Designing an antibody Fv against a STAS domain protein

The target is a STAS domain-containing protein from Alphaproteobacteria, possibly just one domain of it. The site is formed mostly by helices and loops, where hydrophobic side chains lie among a few charged ones.

Target sequence: MIKTETLAGVVIFVIDTQRLDASNATAFHSQLSPLIKGHDRIILDFTSVEFMDSTGIGALVGVTKGKDTDARIAMCGLTPAVETIFKLLRMDMFFLVAADRSDAIALLEAS

Starting design: VH: QVQLVESGAEVKKPGSSVKVSCKASGGSFSLSIFSWVRQAPGRGLEWMGRFYPFVDFTNYAQNFPGRVTITADKSTSTVYMELRSLTSDDTAVYYCARWLLETNVEVWGQGTMVTVSS VL: AIRMTQSPSTLSASVGDRVTITCRASQTVIKYLAWYQQKPGKAPKLLIYDASTLQSGVPSRFSGSGSGTEFTLTISSLQPDDFATYYCQQRLLGYPWTFGQGTRLEIK

Co-folded model of the target and the binder:
């Protein structure tokens, strides 16, 4: 479900599922939580994700409990449907949100 | 009408704990972000922690290591803050605050004075 | 934790003055910065959120600007009711929230 790529000090986790919801939220959390440890610049690529519900969003937020204290997480590739739910729940305040990987890298570097 | 009502003032001995309640009325409890903020006499605001019910997420300030627990009772729309191992440095007014995400309205409780003395 | 530094710590001004308070973050907070007003014995009052959005009921003489690491609160024409202490706060939900140390605005 998670593909890992590395680019110039940034780790990219590609979320390789069409849906992130109650059916796979536990598996998503279990797979991603150990992977984000030890990284200070993280991109989550949601290009393949077409749907998320509250359980999926809760799992995503729960993953951040395991990050290093100063680690920064950016997201990219949100569909309009997922973005609408994100804005309602103010997930833009949890994560740096960018349109694509290039913008996500720029946000992570601007600190 | 959106309101937050905190529990009454408390006088505590060093080494004890205090648990302040914050009862919310109006608006969606789950689509709110609750914060606890304290202010010692003559001092600035100090954020202690936050609870976001919808995603069941709690986060704490780093300067209270292991001493703060924020809990909630959804059936009574009440959020609690417990501060353990009190010292005289914990003498302060303790506020709860609520950001209602549907309206972007923010409300504050009246503050709870906690005095720690022998 | 993200450190928030306000300047000045104390500001003396007269009614009718334009005043400016700045807030600097130790790392980018994007636009997720709030400004609060507090009077003695009272809870803080939210003035501005998301750097520049005025809270309902706040007079239009208050304005906020900035993004990233540097932010400004401006009162365009100071009124007697505006003498108070002002705090900035960063609100990145992935981090512990932090207040600036405060700016006390006094009558001259």
């Amino acid at each position: 479900m998670i593909k890992t790529e590395t680019l110039a000090g940034v780790v990219i986790f590609v979320i390789d599922t069409q849906r992130l919801d109650a059916s796979n939220a536990t598996a998503f959390h279990s797979q991603l939580s150990p992977l984000i440890k030890g990284h200070d610049r993280i991109i989550l690529d949601f290009t393949s994700v077409e749907f998320m519900d509250s359980t999926g969003i809760g799992a995503l937020v729960g993953v951040t409990k395991g990050k290093d204290t100063d680690a920064r997480i950016a997201m990219c590739g949100l569909t309009p449907a997922v973005e609408t739910i994100f804005k309602l729940l103010r997930m833009d305040m949890f994560f740096l949100v960018a349109a694509d990987r290039s913008d996500a890298i720029a946000l992570l570097e601007a600190s | 009408q959106v309101q937050l009502v905190e529990s009454g003032a408390e006088v505590k001995k060093p080494g004890s704990s205090v648990k302040v309640s914050c009862k919310a009325s109006g608006g969606s409890f789950s689509l709110s972000i609750f914060s606890w903020v304290r202010q010692a006499p003559g001092r600035g605001l100090e954020w202690m922690g936050r609870f976001y019910p919808f995603v069941d997420f709690t986060n704490y300030a780093q300067n209270f290591p292991g001493r703060v627990t924020i809990t909630a009772d959804k059936s009574t729309s009440t959020v609690y803050m417990e501060l353990r191992s009190l010292t005289s440095d914990d003498t302060a007014v303790y506020y709860c605050a609520r950001w209602l995400l549907e309206t972007n309205v923010e409300v504050w409780g009246q503050g709870t004075m906690v005095t720690v003395s022998s | 934790a993200i450190r928030m530094t306000q300047s000045p710590s104390t500001l003396s001004a007269s009614v009718g003055d334009r005043v400016t308070i700045t807030c600097r973050a130790s790392q980018t907070v994007i636009k997720y910065l709030a400004w609060y007003q507090q009077k003695p014995g009272k809870a803080p009052k939210l003035l501005i959120y998301d750097a520049s959005t005025l809270q309902s009921g706040v007079p239009s003489r208050f304005s906020g600007s900035g993004s990233g690491t540097e932010f400004t609160l401006t009162i365009s024409s100071l009124q007697p009711d505006d003498f108070a202490t002002y705090y900035c706060q960063q609100r990145l939900l992935g981090y512990p929230w932090t207040f600036g140390q405060g700016t006390r605005l006094e009558i001259k």

Numbering runs sequentially along each chain, and binder residues carry the label VH or VL. At the start, VH Y52, VH F54 and VH F57 in CDR-H2 cover a patch that includes target V61, L89 and F94. VL L93 rests on target M93 and F94 and shares a backbone hydrogen bond with the former, while VL D50 forms a salt bridge with target R90. Every structure here, like every gain, loss or tie, is a computed estimate rather than a measurement.

1. VH N104, in CDR-H3, only grazes target R90. What change in affinity should we expect from VH N104E? An increase, and the variant becomes the working design. The glutamate also makes little contact with target R90, though VH L101 now rests on target L89. A negative charge near an arginine plausibly helps even without close contact.

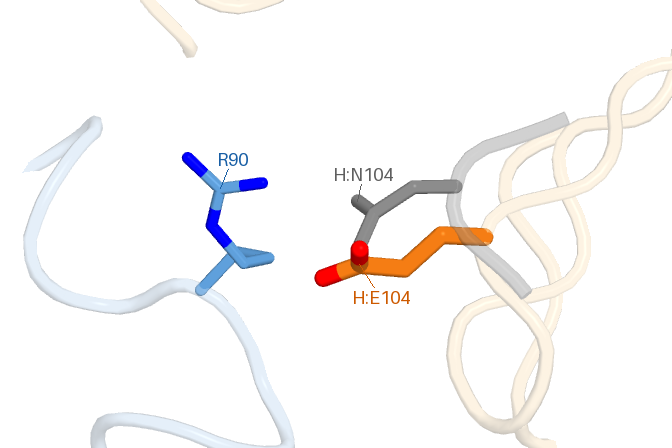
VH N104E is shown near target R90, with the old side chain gray, the new one orange and the target residue blue. These views use one predicted model apiece and draw its polar contacts as dashes; a bond that most other predictions lack is treated as absent in the text.

2. VH Y52 hydrogen-bonds to the backbone of target L89. VL Y32, in CDR-L1, bonds to the backbone and side chain of target D92 and lies against target D92 and M93. Would you call VH Y52F/VL Y32F a gain, a loss or neutral? Neutral, by prediction, so the working design stands. The phenylalanines touch the same residues without the hydrogen bonds, and VL K31 comes near the like-charged target R90. The two hydroxyls appear dispensable.

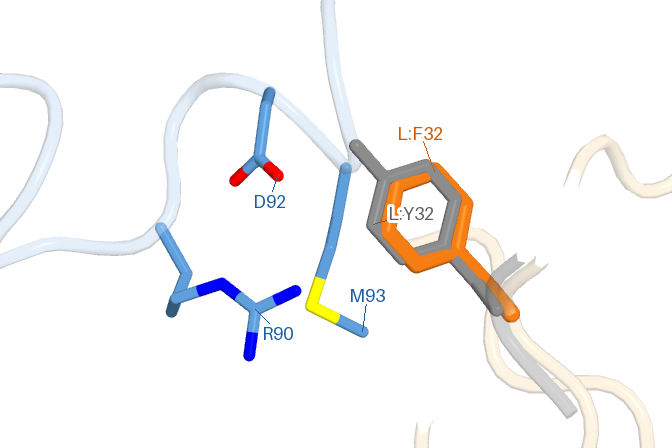
VL Y32F is shown with target R90, D92 and M93.

3. VH V55, in CDR-H2, sits against target I57 and G58, while VL G94, in CDR-L3, scarcely reaches target M93 and F94. Does VH V55L/VL G94R undermine what the working design does well? No, it is predicted to build on it, and both edits are kept. The leucine contacts target I57. The arginine lies along target F94 and hydrogen-bonds to the backbones of target D68 and A71, probably using space that glycine leaves empty, although this step alone cannot divide the credit.

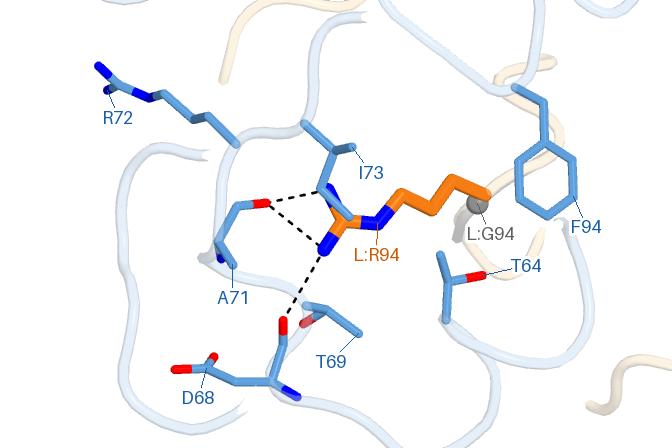
VL G94R is shown among target residues including D68, A71 and F94.

4. VH L101, in CDR-H3, lightly brushes target L88, L89 and R90. How is affinity expected to move with VH L101V? Downward, so leucine stays. Valine still brushes target L88 and R90 but no longer reaches L89. Its shorter, beta-branched shape may fit less well, though so small a change in contact is a thin explanation.

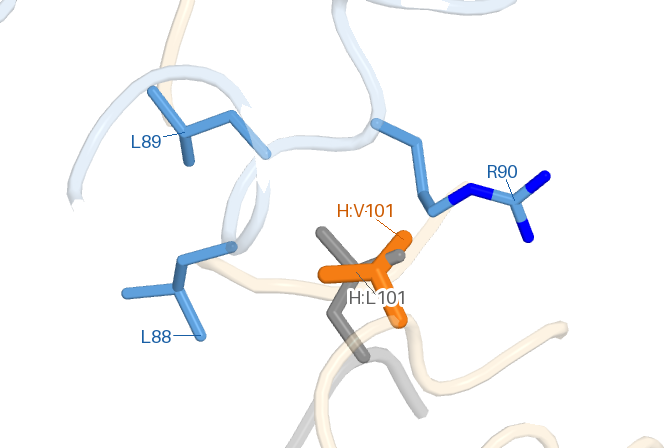
VH L101V is shown with target L88, L89 and R90.

5. Take that leucine again, along with VL R91 in CDR-L3, which just reaches target M93. Is VH L101M/VL R91Y a gain, a loss or neutral for binding? A large predicted loss, and neither edit is kept. Methionine settles against target R90 and tyrosine against target M93. These closer contacts do not explain the result, and either edit could be responsible.

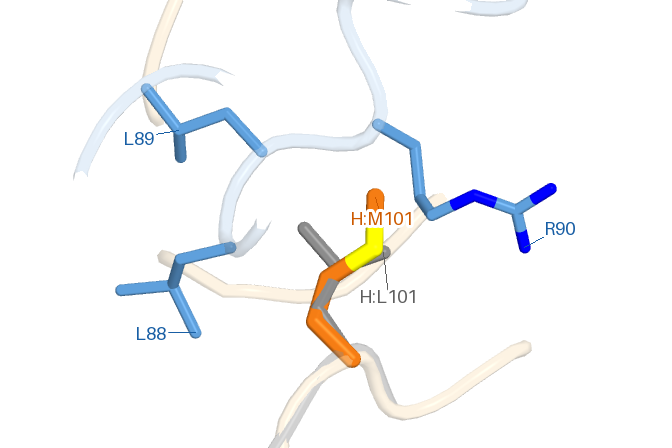
VH L101M is shown with target L88, L89 and R90.

6. VH F57 lies against target V61, K65 and F94, and VL R94 touches target F94 while bonding to the target's backbone. Does VH F57W/VL R94I weaken the working design? Yes, severely in the prediction, and it is set aside. Tryptophan loses target V61, and isoleucine keeps target F94 without the hydrogen bonds. VH L55 shifts from target I57 to V61, while VH Y52 gains target M91 and VH L101 gains target R90. The larger ring may disturb the fit of CDR-H2, but the isoleucine could share the blame.

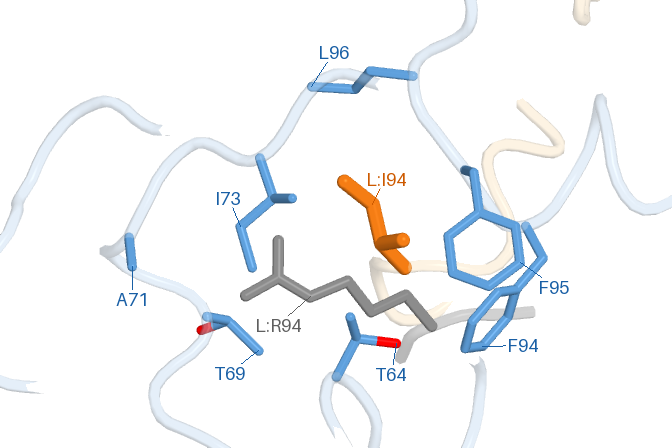
VL R94I is shown among target residues including A71, I73 and F94.

7. VH L101 skims target L88, L89 and R90, and VL Y32 engages target D92 and M93. What should VH L101E/VL Y32A do to affinity? The computed decrease is large, and the working design is unchanged. The complex cannot be placed reliably, so there are no new contacts to interpret. Removing nonpolar surface from two loops at once is one possible cause.

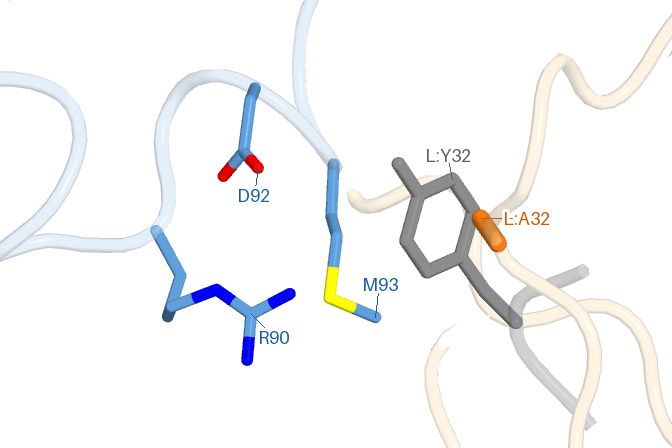
VL Y32A is shown with target R90, D92 and M93.

8. VH L55 leans on target I57. Where would you put VH L55T, as a gain, a loss or neutral? A predicted loss, so leucine remains. Threonine contacts target V61 instead, and VH F54 picks up target I57. A smaller, more polar side chain probably suits this hydrophobic helix face less well.

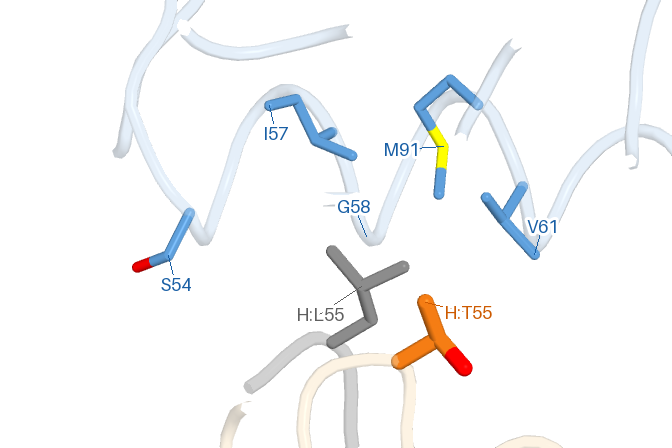
VH L55T is shown among target residues including I57, G58 and V61.

9. VL R94 bonds to the backbones of target D68 and A71 and rests on target F94. Does the reversal VL R94G undermine the working design? Yes, modelled binding falls, and arginine is retained. Glycine has only faint contact with target M93 and F94. Because VH L55 is still present, this isolates a benefit of the arginine from step 3, likely through having a side chain that reaches the target.

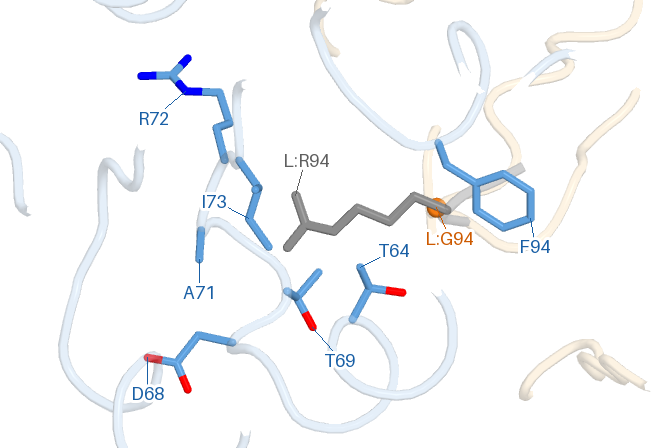
VL R94G is shown among target residues including D68, A71 and F94.

10. VL L92, in CDR-L3, has marginal contact with target M93. What is the expected affinity change for VL L92I? A decrease, so the edit is dropped. Isoleucine touches target M93 just as lightly, leaving the result unexplained by contacts. Branching next to the backbone might disturb the loop that presents VL L93.

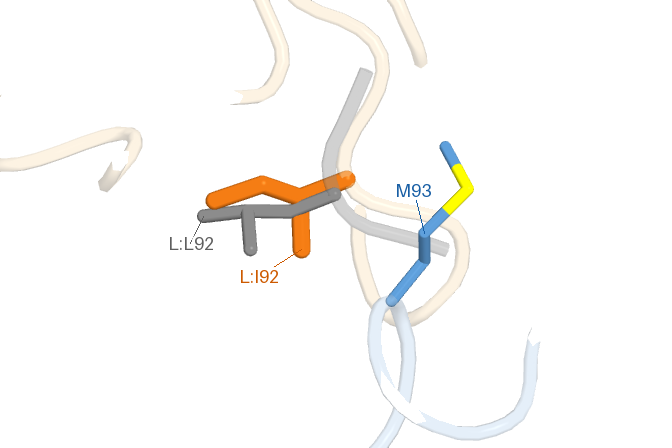
VL L92I is shown with target M93.

11. VH F54 covers target S54 and L89, while VL Y32 bonds to target D92 and touches target M93. Would you class VH F54A/VL Y32K as gain, loss or neutral? The prediction is a loss, and both rings stay. Alanine hardly reaches the ring's former partners, and VH L55 adds target V61. Lysine contacts target D92 and M93 and forms a salt bridge with the aspartate, but sits near the positive target R90. Lost packing, repulsion or both may outweigh that bridge.

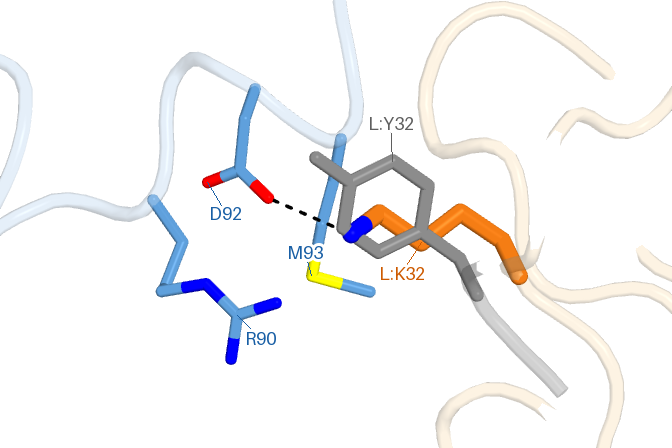
VL Y32K is shown with target R90, D92 and M93.

12. VL R91 only grazes target M93. Does VL R91K cost the working design anything? No, predicted binding keeps pace, though the edit is not adopted. Lysine makes the same slight contact, and VL R94 loses its packing against target F94. Either long, positive side chain seems acceptable here.

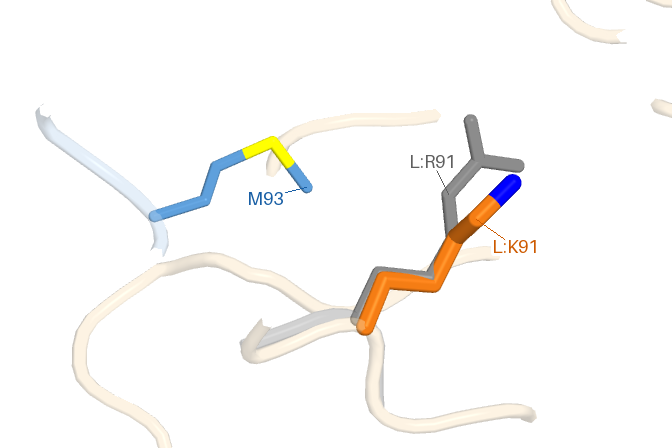
VL R91K is shown with target M93.

13. In the current working design, VH E104 forms a salt bridge with target R90, and VL R94 engages target D68, A71 and F94. How should affinity change with VH E104Q/VL R94V? Hardly at all, by computation, and the working design carries on. Glutamine hydrogen-bonds to target R90, and valine finds target T64. These contacts may substitute for the old ones, or one edit may offset the other.

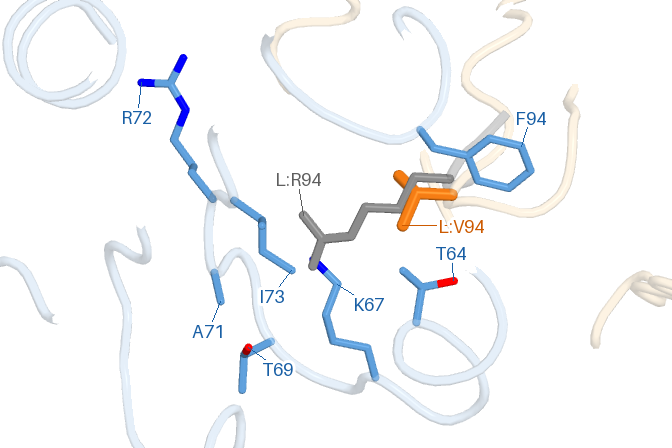
VL R94V is shown among target residues including T64, A71 and F94.

14. VH F54 rests on target S54 and L89, and VH L101 brushes target L88, L89 and R90. Is VH F54H/VH L101Y a gain, a loss or neither? A heavy predicted loss, so it is discarded. Histidine keeps only target L89, tyrosine presses on target R90, and VL D50 loses its salt bridge to that arginine. The bulky tyrosine may disrupt the charge pair, though the smaller, more polar histidine could also contribute.

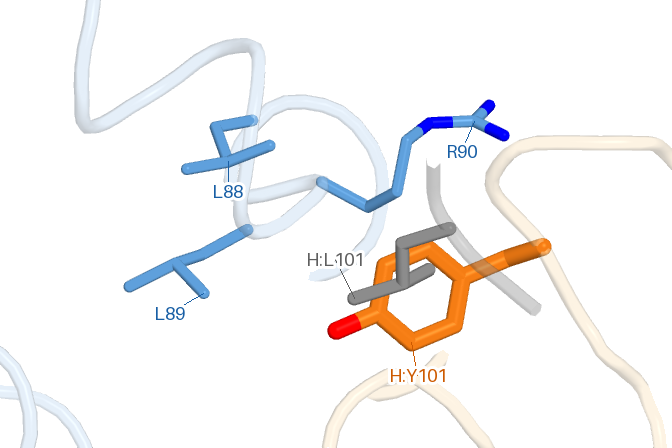
VH L101Y is shown with target L88, L89 and R90.

15. VH L55 contacts target I57, and VL R91 lies just within reach of target M93. Does VH L55A/VL R91Y erode what the working design has? Yes, computed binding drops sharply, and neither edit survives. Alanine touches target V61 instead, tyrosine lies on target M93, and VH L101 closes on target R90. VL R91Y also accompanies the large loss in step 5, which makes it suspect, but shrinking the leucine may matter too.

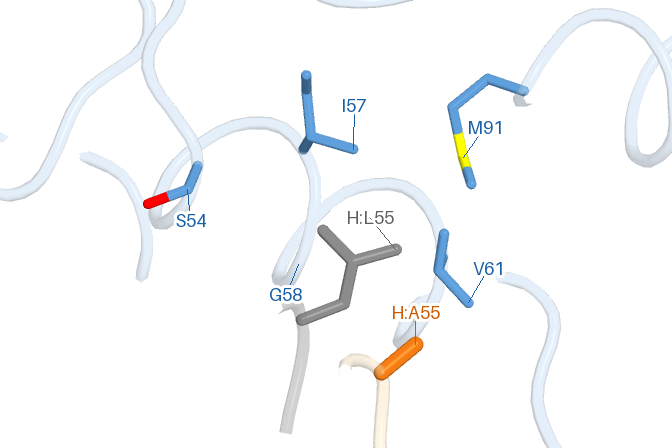
VH L55A is shown among target residues including I57, G58 and V61.

16. VL Y32 hydrogen-bonds to target D92 and lies against target D92 and M93, while VL L92 skims that methionine. What affinity change would you expect from VL Y32L/VL L92N? A predicted increase, and both edits enter the working design. VL L32 keeps target M93 and gives up D92, VL N92 still only skims target M93, and VH L101 settles against target R90. In keeping with step 2, nonpolar contact may matter more at VL 32 than hydrogen bonding, but neither edit can be credited alone.

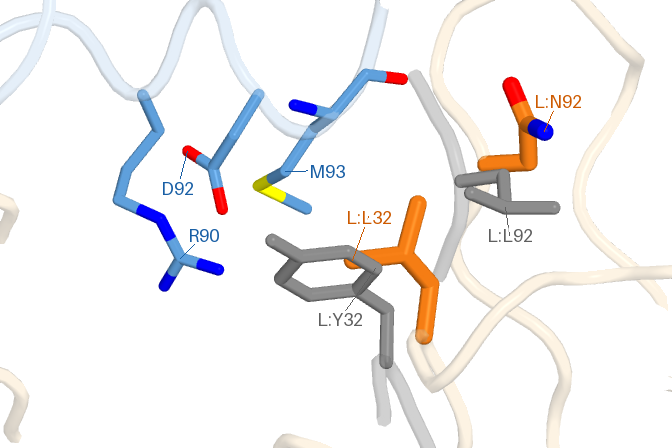
VL Y32L/VL L92N is shown with target R90, D92 and M93.

17. VH L55 now touches both target I57 and F94, and VH E102, in CDR-H3, scarcely meets target L88. Would you label VH L55Q/VH E102V a gain, a loss or neutral? A large modelled loss, and the working design holds. Glutamine lies on target G58 instead, valine still scarcely meets target L88, and VH Y52 gains target M91. Losing the leucine's hydrophobic contacts is a likely cause, consistent with step 8, though the valine's effect is not separated.

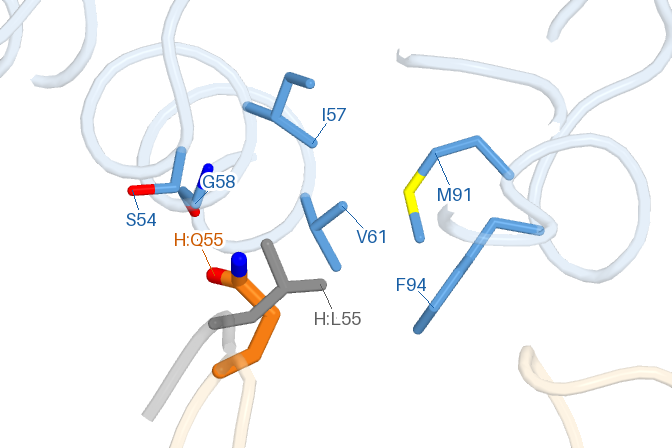
VH L55Q is shown among target residues including I57, G58 and F94.

The best design overall comes from step 16. It carries VH V55L/VH N104E/VL Y32L/VL L92N/VL G94R and is predicted to bind far better than the start, with a confidently modelled interface.

Final design: VH: QVQLVESGAEVKKPGSSVKVSCKASGGSFSLSIFSWVRQAPGRGLEWMGRFYPFLDFTNYAQNFPGRVTITADKSTSTVYMELRSLTSDDTAVYYCARWLLETEVEVWGQGTMVTVSS VL: AIRMTQSPSTLSASVGDRVTITCRASQTVIKLLAWYQQKPGKAPKLLIYDASTLQSGVPSRFSGSGSGTEFTLTISSLQPDDFATYYCQQRNLRYPWTFGQGTRLEIK

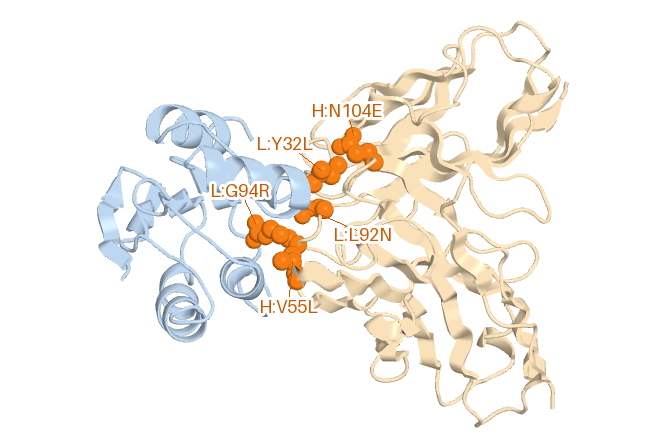
The final complex is shown with the target pale blue, the binder pale orange and the side chains that differ from the start as orange spheres.

So what does this target want from a binder? The predictions favor a hydrophobic CDR-H2, with VH F54 on target S54 and L89, VH L55 on target I57 and F94, and VH F57 on target V61, K65 and F94. Alongside it, VL L32 and VL L93 cover target M93, and VL L93 also pairs with its backbone. At VL 94 they favor a side chain that reaches the target: arginine ends up bonding to the backbone of target A71 and lying on target I73 and F94, although valine keeps pace in one paired edit. Around target R90, they favor the VL D50 salt bridge, leucine at VH 101, and glutamate, or perhaps glutamine, at VH 104.

The clearest things to avoid, each predicted to weaken binding alone, are threonine at VH 55, valine at VH 101, isoleucine at VL 92 and glycine at VL 94. Paired edits argue, less certainly, against other small or polar residues at VH 55, the other replacements tried for VH L101, VH F54 and VH F57, tyrosine at VL 91, and alanine or lysine at VL 32. Overall, the predictions favor well-fitted nonpolar side chains over extra bulk, with acidic or polar partners near target R90.